The binder covers a patch of its target, a DUF1508 domain-containing protein from Jiangella, where the start of a helix lies beside a group of hydrophobic side chains from strands and loops. The binder, a 94-residue miniprotein, meets this surface with three strands. All structures and binding effects described here come from computation and have not been tested experimentally.

Target sequence: MVRSARFIFLALHDPDRSRSPSWGRNAEPDPARRAGSPAVCFAWLLASPNNRELGRSFRVWDSYAAGRSDVGILQQGVEQLETSMATDTATGMWTWRVTLGDRPVARSGRMYHRERECRYSLRTFLAAVPGAQLVEGVRQVEGRGRHDRQSSVGSL

Starting binder: DKDDGARVEKDGNKIYVIVSKNGKVYAIFIEIEEDVEEALLKNIEKQGMDAEVLEIALEGVKEALEEFKDDKKVVKVLKKLIKVLKKFIKKLKQ

Co-folded model of the target and the binder:
Amino acid sequence: MVRSARFIFLALHDPDRSRSPSWGRNAEPDPARRAGSPAVCFAWLLASPNNRELGRSFRVWDSYAAGRSDVGILQQGVEQLETSMATDTATGMWTWRVTLGDRPVARSGRMYHRERECRYSLRTFLAAVPGAQLVEGVRQVEGRGRHDRQSSVGSL
Amino acid sequence: DKDDGARVEKDGNKIYVIVSKNGKVYAIFIEIEEDVEEALLKNIEKQGMDAEVLEIALEGVKEALEEFKDDKKVVKVLKKLIKVLKKFIKKLKQ
Repeated sequence: MVRSARFIFLALHDPDRSRSPSWGRNAEPDPARRAGSPAVCFAWLLASPNNRELGRSFRVWDSYAAGRSDVGILQQGVEQLETSMATDTATGMWTWRVTLGDRPVARSGRMYHRERECRYSLRTFLAAVPGAQLVEGVRQVEGRGRHDRQSSVGSL
Repeated sequence: DKDDGARVEKDGNKIYVIVSKNGKVYAIFIEIEEDVEEALLKNIEKQGMDAEVLEIALEGVKEALEEFKDDKKVVKVLKKLIKVLKKFIKKLKQ
């Protein structure tokens, strides 16, 4: 069986973005965003064949087409990508990001305690990009289904 | 629901119909020059779309005809998509 990594597109409803902090708080908005945010935005993630997140879009996109184009730009420019790793001064944990020229294109979806772990994550992401497939359709981002928090809005 | 609706997006030779129903989002992908009926069936099966989702898509596609009126290739696809959506909605309601 030949399996490759997959770019999976996520739909983020505007009310649900506040309930999904990994996307709503950490992602940069679409630079072409106009006043009056759309009800639905899109992000992508790169999933390994074992369904592990390898990395994610730098931005949240107001259109599905823009999000898919972002993946195309990443894949077409893979040999010109620039990378960086940095620590969050508050936590001391490591993150990475990937740029193409002046365009940020990808970021780590989590933080890492050790630089070596972050570097391995980055290299794994980069190795998977050229052969990855774009999956048709979208996956919903759920604010529920994890046991680690309850939304304060619904606690009455 | 009040946030239900659909819109059409175009990027080169790619057409997307984005449908929102009850907080769930569906994306129909069709390339210009592709067999619209086969493409739609594939999208319905992959995303588990029911007749109500297709009805929302249909209304959005009808509205998009005016938006894309100056792009003859897009209009051709949208008109075919309207016909095929009506066909599938009818079949799913039987």

On the binder's first strand, Arg7 and Glu9 hydrogen bond to the target backbone between Asp62 and Ala65. Binder Tyr16 and Ile18 on the second strand and Ala27 on the third gather around target Tyr64, while binder Val25 rests among target Ala11, Val40, Phe42 and Val138. Each candidate is made from the incumbent, the best design so far, and compared with it.

## Candidate 1: Y26K

Y26K is predicted to bind worse. Tyr26, on the binder's third strand, only grazes target Val138, yet with lysine there the binder cannot be placed reliably. So slight a contact does not explain the loss.

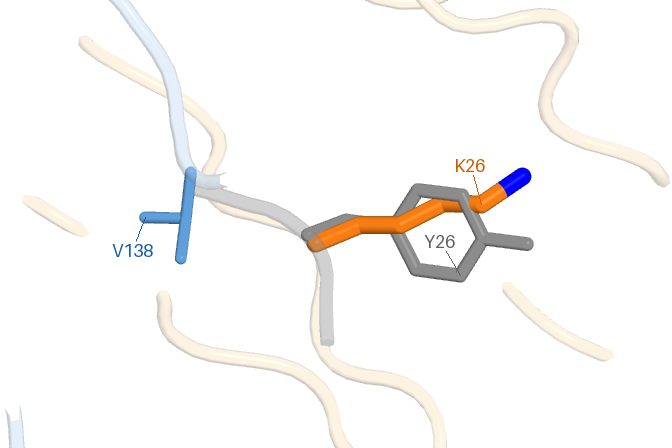
Y26K near target Val138, with the old side chain in gray, the new one in orange and the target residue in blue. Throughout, dashed lines are the polar contacts of just the one model drawn; the description keeps to bonds found in a majority of the models.

## Candidate 2: R7I

R7I ranks lower than the starting design. Binder Arg7 hydrogen bonds to the backbone of target Asp62, which isoleucine's short, nonpolar side chain cannot do. Losing that link may be why the modeled placement becomes uncertain.

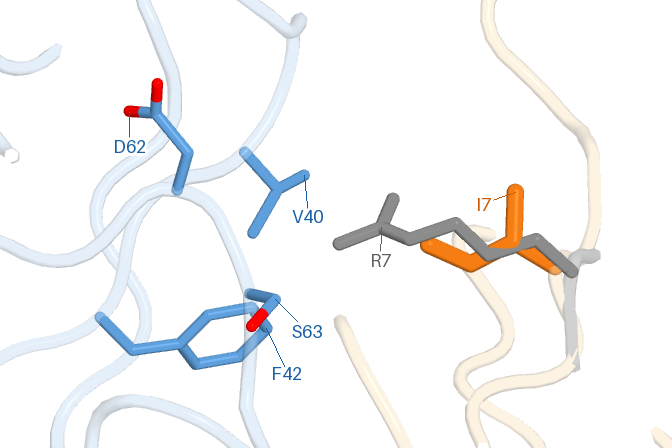
R7I overlaid on the incumbent's pose, with target Val40, Phe42, Asp62 and Ser63.

## Candidate 3: A27K

With A27K, predicted affinity is far lower. Binder Ala27 sits against the ring of target Tyr64, and the lysine variant finds no convincing pose. Burying a charge in this largely nonpolar spot is probably costly.

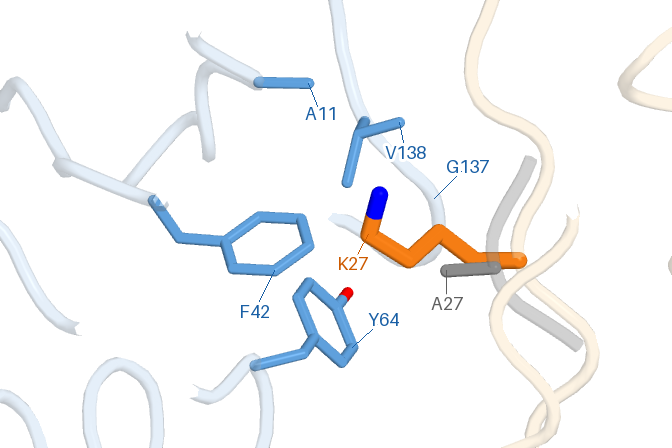
A27K on the incumbent's pose, among target Ala11, Phe42, Tyr64, Gly137 and Val138.

## Candidate 4: E9V

E9V is predicted to bind much worse. Binder Glu9 lies against target Ser63 and Tyr64 and hydrogen bonds to the backbone of Tyr64 and Ala65. The first turn of a helix exposes backbone NH groups, natural partners for a carboxylate. Valine's side chain cannot accept these bonds, which may explain why no clear binding mode emerges.

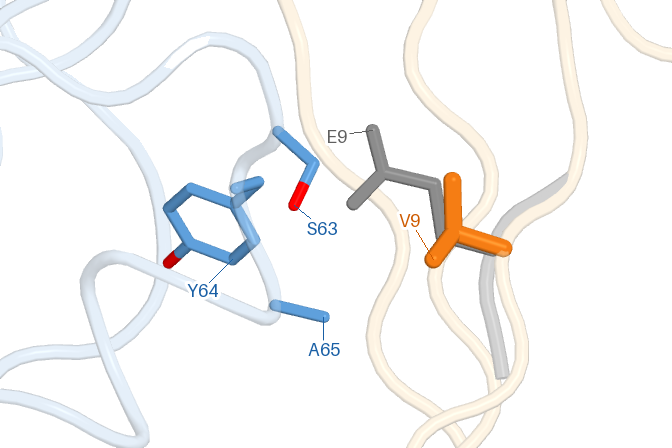
E9V superimposed on the incumbent's pose at target Ser63, Tyr64 and Ala65.

## Candidate 5: S20R

S20R ranks higher and becomes the incumbent. Ser20, on the binder's second strand, scarcely reaches target Val40. Arginine lies against that valine and hydrogen bonds to target His13. Its length is the likely advantage, providing a hydrocarbon stem for packing and carrying a polar tip out to the target loop.

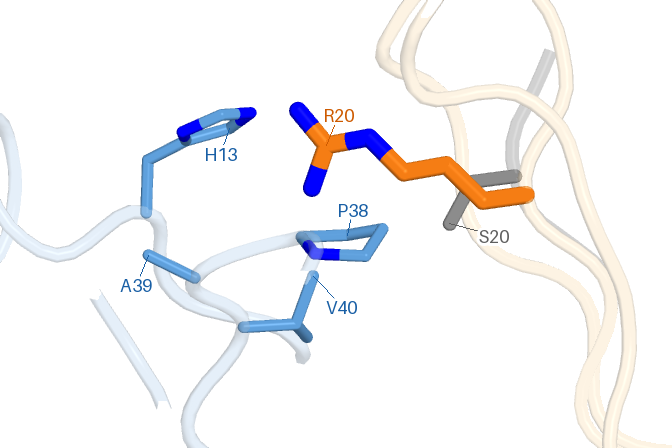
S20R with target His13, Pro38, Ala39 and Val40.

## Candidate 6: E9M/R20E/A27I

Predicted affinity is much lower for E9M/R20E/A27I, and its docking is unclear. In the binder, methionine removes the carboxylate facing the target helix, glutamate reverses the charge beside target His13, and isoleucine adds branched bulk by target Tyr64, Gly137 and Val138. Their separate effects cannot be told apart.

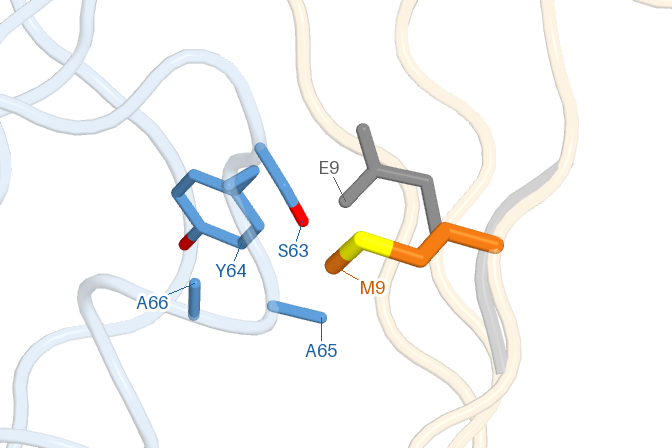
E9M laid onto the incumbent's pose, with target Ser63, Tyr64, Ala65 and Ala66.

## Candidate 7: V25W

V25W ranks lower. Like the valine it replaces, binder Trp25 touches target Ala11, Val40, Phe42 and Val138. It also packs against target Gln140 and hydrogen bonds to it, where valine had a backbone bond. However, binder Arg20 loses its packing on target Val40, suggesting that the large ring fits at a neighbor's expense.

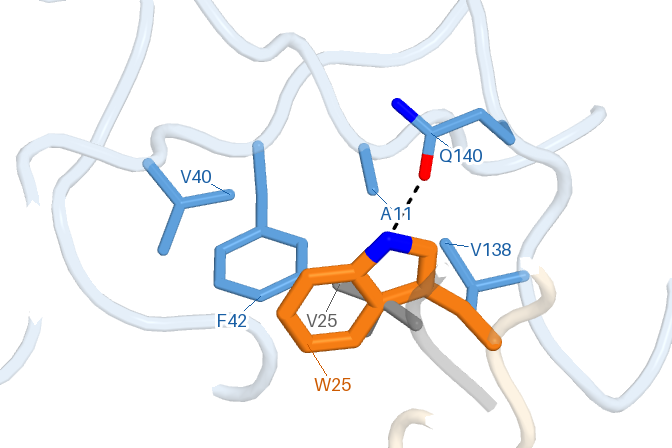
V25W among target Ala11, Val40, Phe42, Val138 and Gln140.

## Candidate 8: E9D/K24L/V25A

The combination E9D/K24L/V25A is predicted to bind far worse and has no dependable pose. It shortens the binder's acid at the target helix, replaces a lysine that only brushes target Gln140, and trims the valine in the hydrophobic patch. Both hydrogen bonding and packing could suffer, but this candidate alone cannot assign the blame.

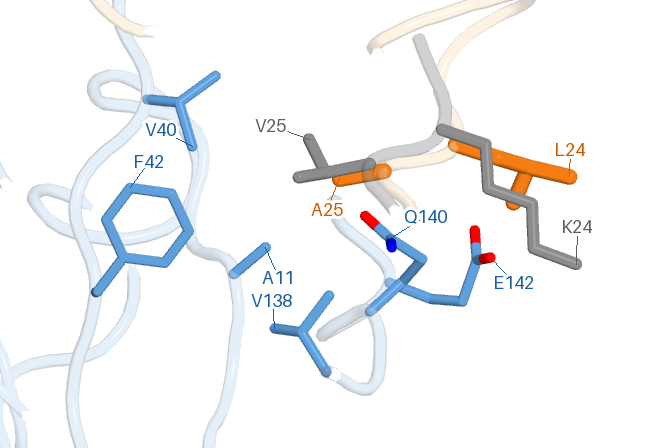
V25A and K24L on the incumbent's pose, near target Ala11, Val40, Phe42, Val138 and Gln140.

## Candidate 9: E9D

E9D by itself ranks far lower, so it could account for the previous result. Binder Glu9 hydrogen bonds to target Ser63 and the backbone of Tyr64 and Ala65, whereas the aspartate variant has no settled placement. Aspartate keeps the charge but is one methylene shorter, which implies that reach matters here.

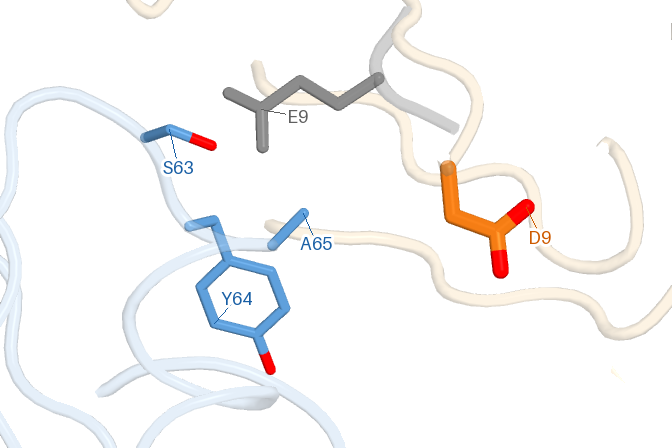
E9D overlaid on the incumbent's pose, facing target Ser63, Tyr64 and Ala65.

## Candidate 10: E9S

For E9S, predicted affinity is again much lower, with no well-defined complex. Serine can hydrogen bond, but it is neutral and probably too short to replace glutamate at target Ser63, Tyr64 and Ala65. The design carrying only S20R remains the incumbent.

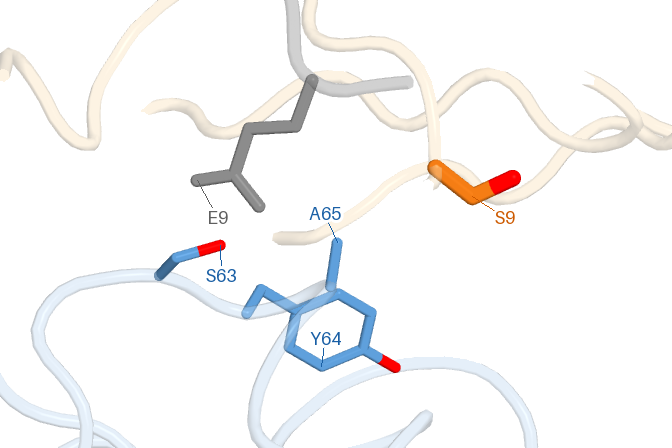
E9S on the incumbent's pose, beside target Ser63, Tyr64 and Ala65.

## Candidate 11: A27L

A27L is predicted to bind better and joins S20R in the incumbent. Binder Leu27 keeps alanine's contacts with target Tyr64 and Gly137 but not Val138, and the pose shifts. Binder Arg7 gains packing and a backbone hydrogen bond at target Pro38, and binder Asp11 meets target Ala65. In exchange, binder Tyr16 stops packing on target Arg68, and binder Val25 leaves target Phe42 and Val138.

Given the result for lysine, this site seems to welcome extra bulk if it is nonpolar. Isoleucine appears only alongside other substitutions, so its own effect is unknown.

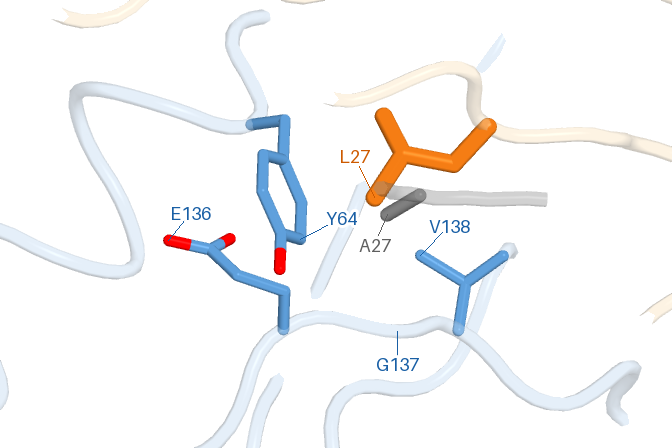
A27L with target Tyr64, Glu136, Gly137 and Val138.

## Candidate 12: Y16R

Y16R ranks far below the incumbent. Binder Tyr16 rests against target Tyr64 and Glu136 and hydrogen bonds to the latter. With arginine, the binder adopts a different pose, in which the new residue forms a salt bridge with target Asp102 and touches target Arg103, close to the positive charges of both Arg103 and Arg59. The salt bridge apparently does not make up for the lost aromatic packing and likely repulsion.

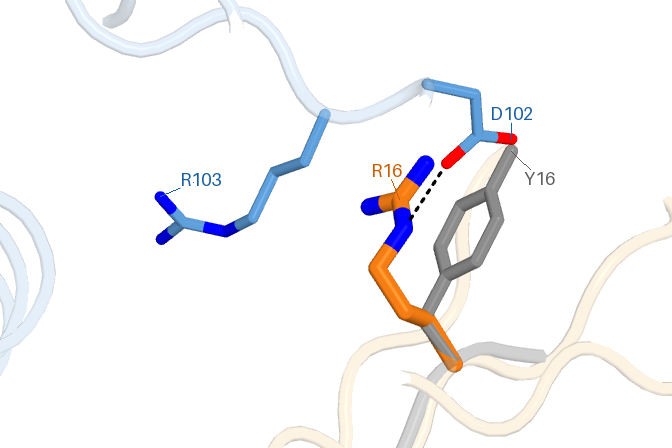
Y16R near target Asp102 and Arg103, with the old binder laid onto the new pose.

## Candidate 13: D4F

Predicted affinity is lower with D4F. Neither aspartate nor phenylalanine makes a lasting target contact from this binder loop, so the interface offers no explanation.

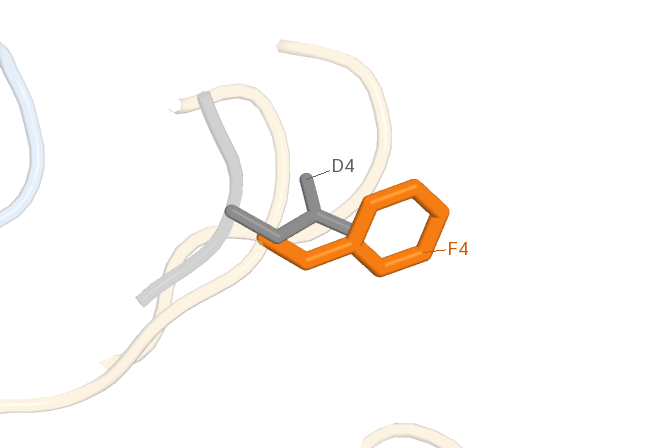
D4F, with no target residue near enough to be drawn.

## Candidate 14: Y16K

Y16K is predicted to bind much worse. Lysine might seem a good partner for target Glu136, but the variant cannot be docked with confidence. Like arginine, it removes the ring that lies against target Tyr64, and a flexible cation appears to be a poor replacement.

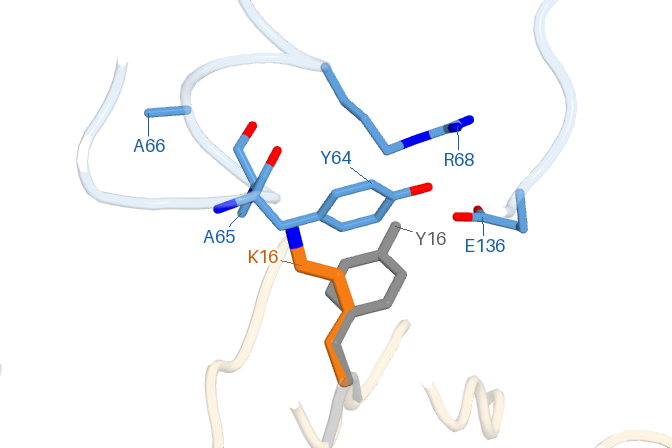
Y16K on the incumbent's pose, with target Tyr64, Ala65, Arg68 and Glu136.

## Candidate 15: I18F

I18F ranks much lower. Binder Ile18 fits against target Phe42 and Tyr64, while phenylalanine leaves the pose in doubt. Both are hydrophobic, so shape is the likely problem: there may be no room for another rigid ring.

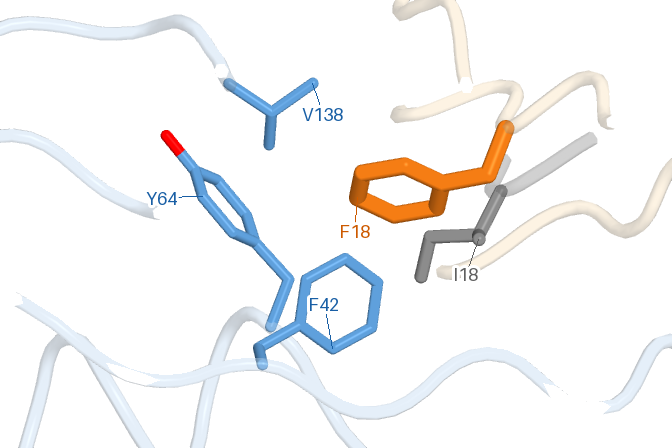
I18F beside target Phe42, Tyr64 and Val138.

## Candidate 16: R7W/E9K/R20Y

With R7W/E9K/R20Y, predicted affinity is far lower and no reliable arrangement emerges. In the incumbent, Arg7 hydrogen bonds to the target backbone at Pro38 and Asp62, and Arg20 does so at Ala39 while lying against target Pro38 and Val40. Both arginines become aromatic, and lysine brings a positive charge to a helix end that generally prefers a negative one. Any of the three could contribute.

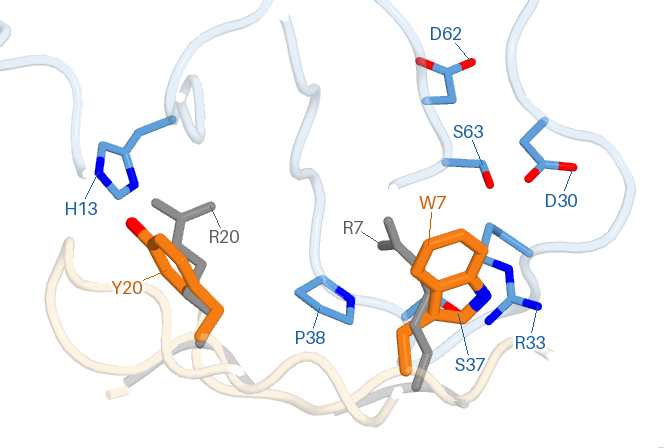
R7W and R20Y on the incumbent's pose, near target His13, Arg33, Pro38 and Asp62.

## Candidate 17: K2P/I18V/F29I

K2P/I18V/F29I ranks higher, and all three substitutions are kept. Binder Val18 contacts target Val40 and Phe42, where isoleucine met Phe42 and Tyr64. Binder Ile29 retains phenylalanine's packing on target Glu136, and binder position 2, in a loop, has no consistent contact before or after.

Elsewhere, binder Asp3 gains contact with target Ala39 and binder Leu27 with target Val138. Binder Tyr16 lets go of target Glu136, and binder Gly23 loses a backbone hydrogen bond to target His13. Smaller side chains may let the sheet settle more comfortably, but no single substitution can be credited.

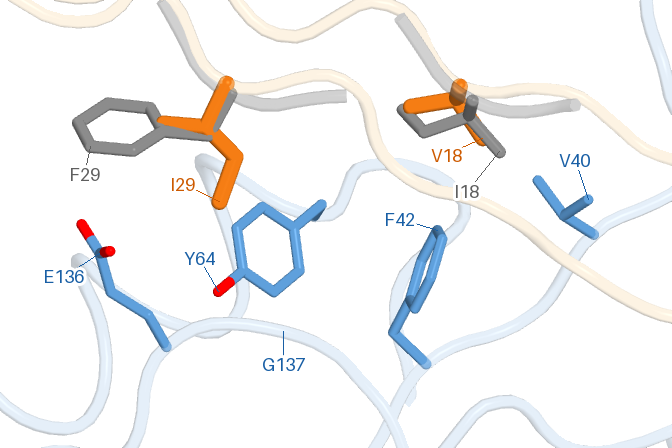
I18V and F29I with target Val40, Phe42, Tyr64, Glu136 and Gly137.

## The final design

The best design carries K2P/I18V/S20R/A27L/F29I. It is predicted to bind far better than the start, and its interface is modeled with confidence.

Final binder: DPDDGARVEKDGNKIYVVVRKNGKVYLIIIEIEEDVEEALLKNIEKQGMDAEVLEIALEGVKEALEEFKDDKKVVKVLKKLIKVLKKFIKKLKQ

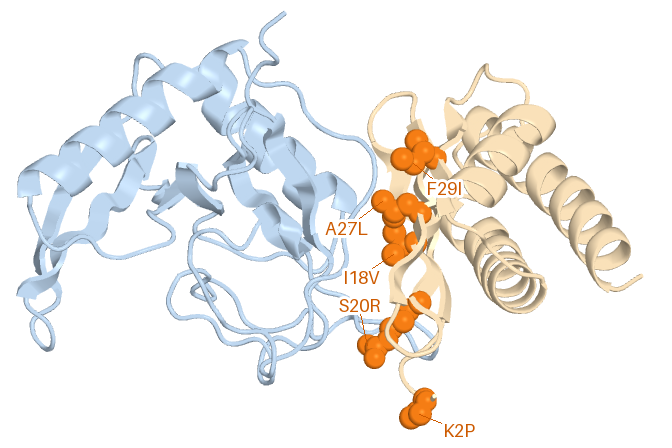
The final complex, with the target in pale blue, the binder in pale orange and side chains changed from the start as orange spheres.

## What this target wants

The predictions favor a closely fitted nonpolar center over target Val40, Phe42 and Tyr64. On the binder, that means tyrosine at 16, leucine at 27 and compact aliphatic residues such as valine at 18 and 25.

Around this center, they favor long polar side chains that reach the target backbone: above all glutamate at binder position 9, capping the helix, along with arginines at 7 and 20. The final model also has salt bridges from binder Lys14 to target Glu136 and from binder Glu67 to target Arg34, though no candidate tests them.

The predictions argue against shortening or replacing binder Glu9, placing a positive charge at 16 or 27, and putting large aromatic rings at 18 or 25. They also favor keeping binder Asp4 and Tyr26, even though these have little contact with the target.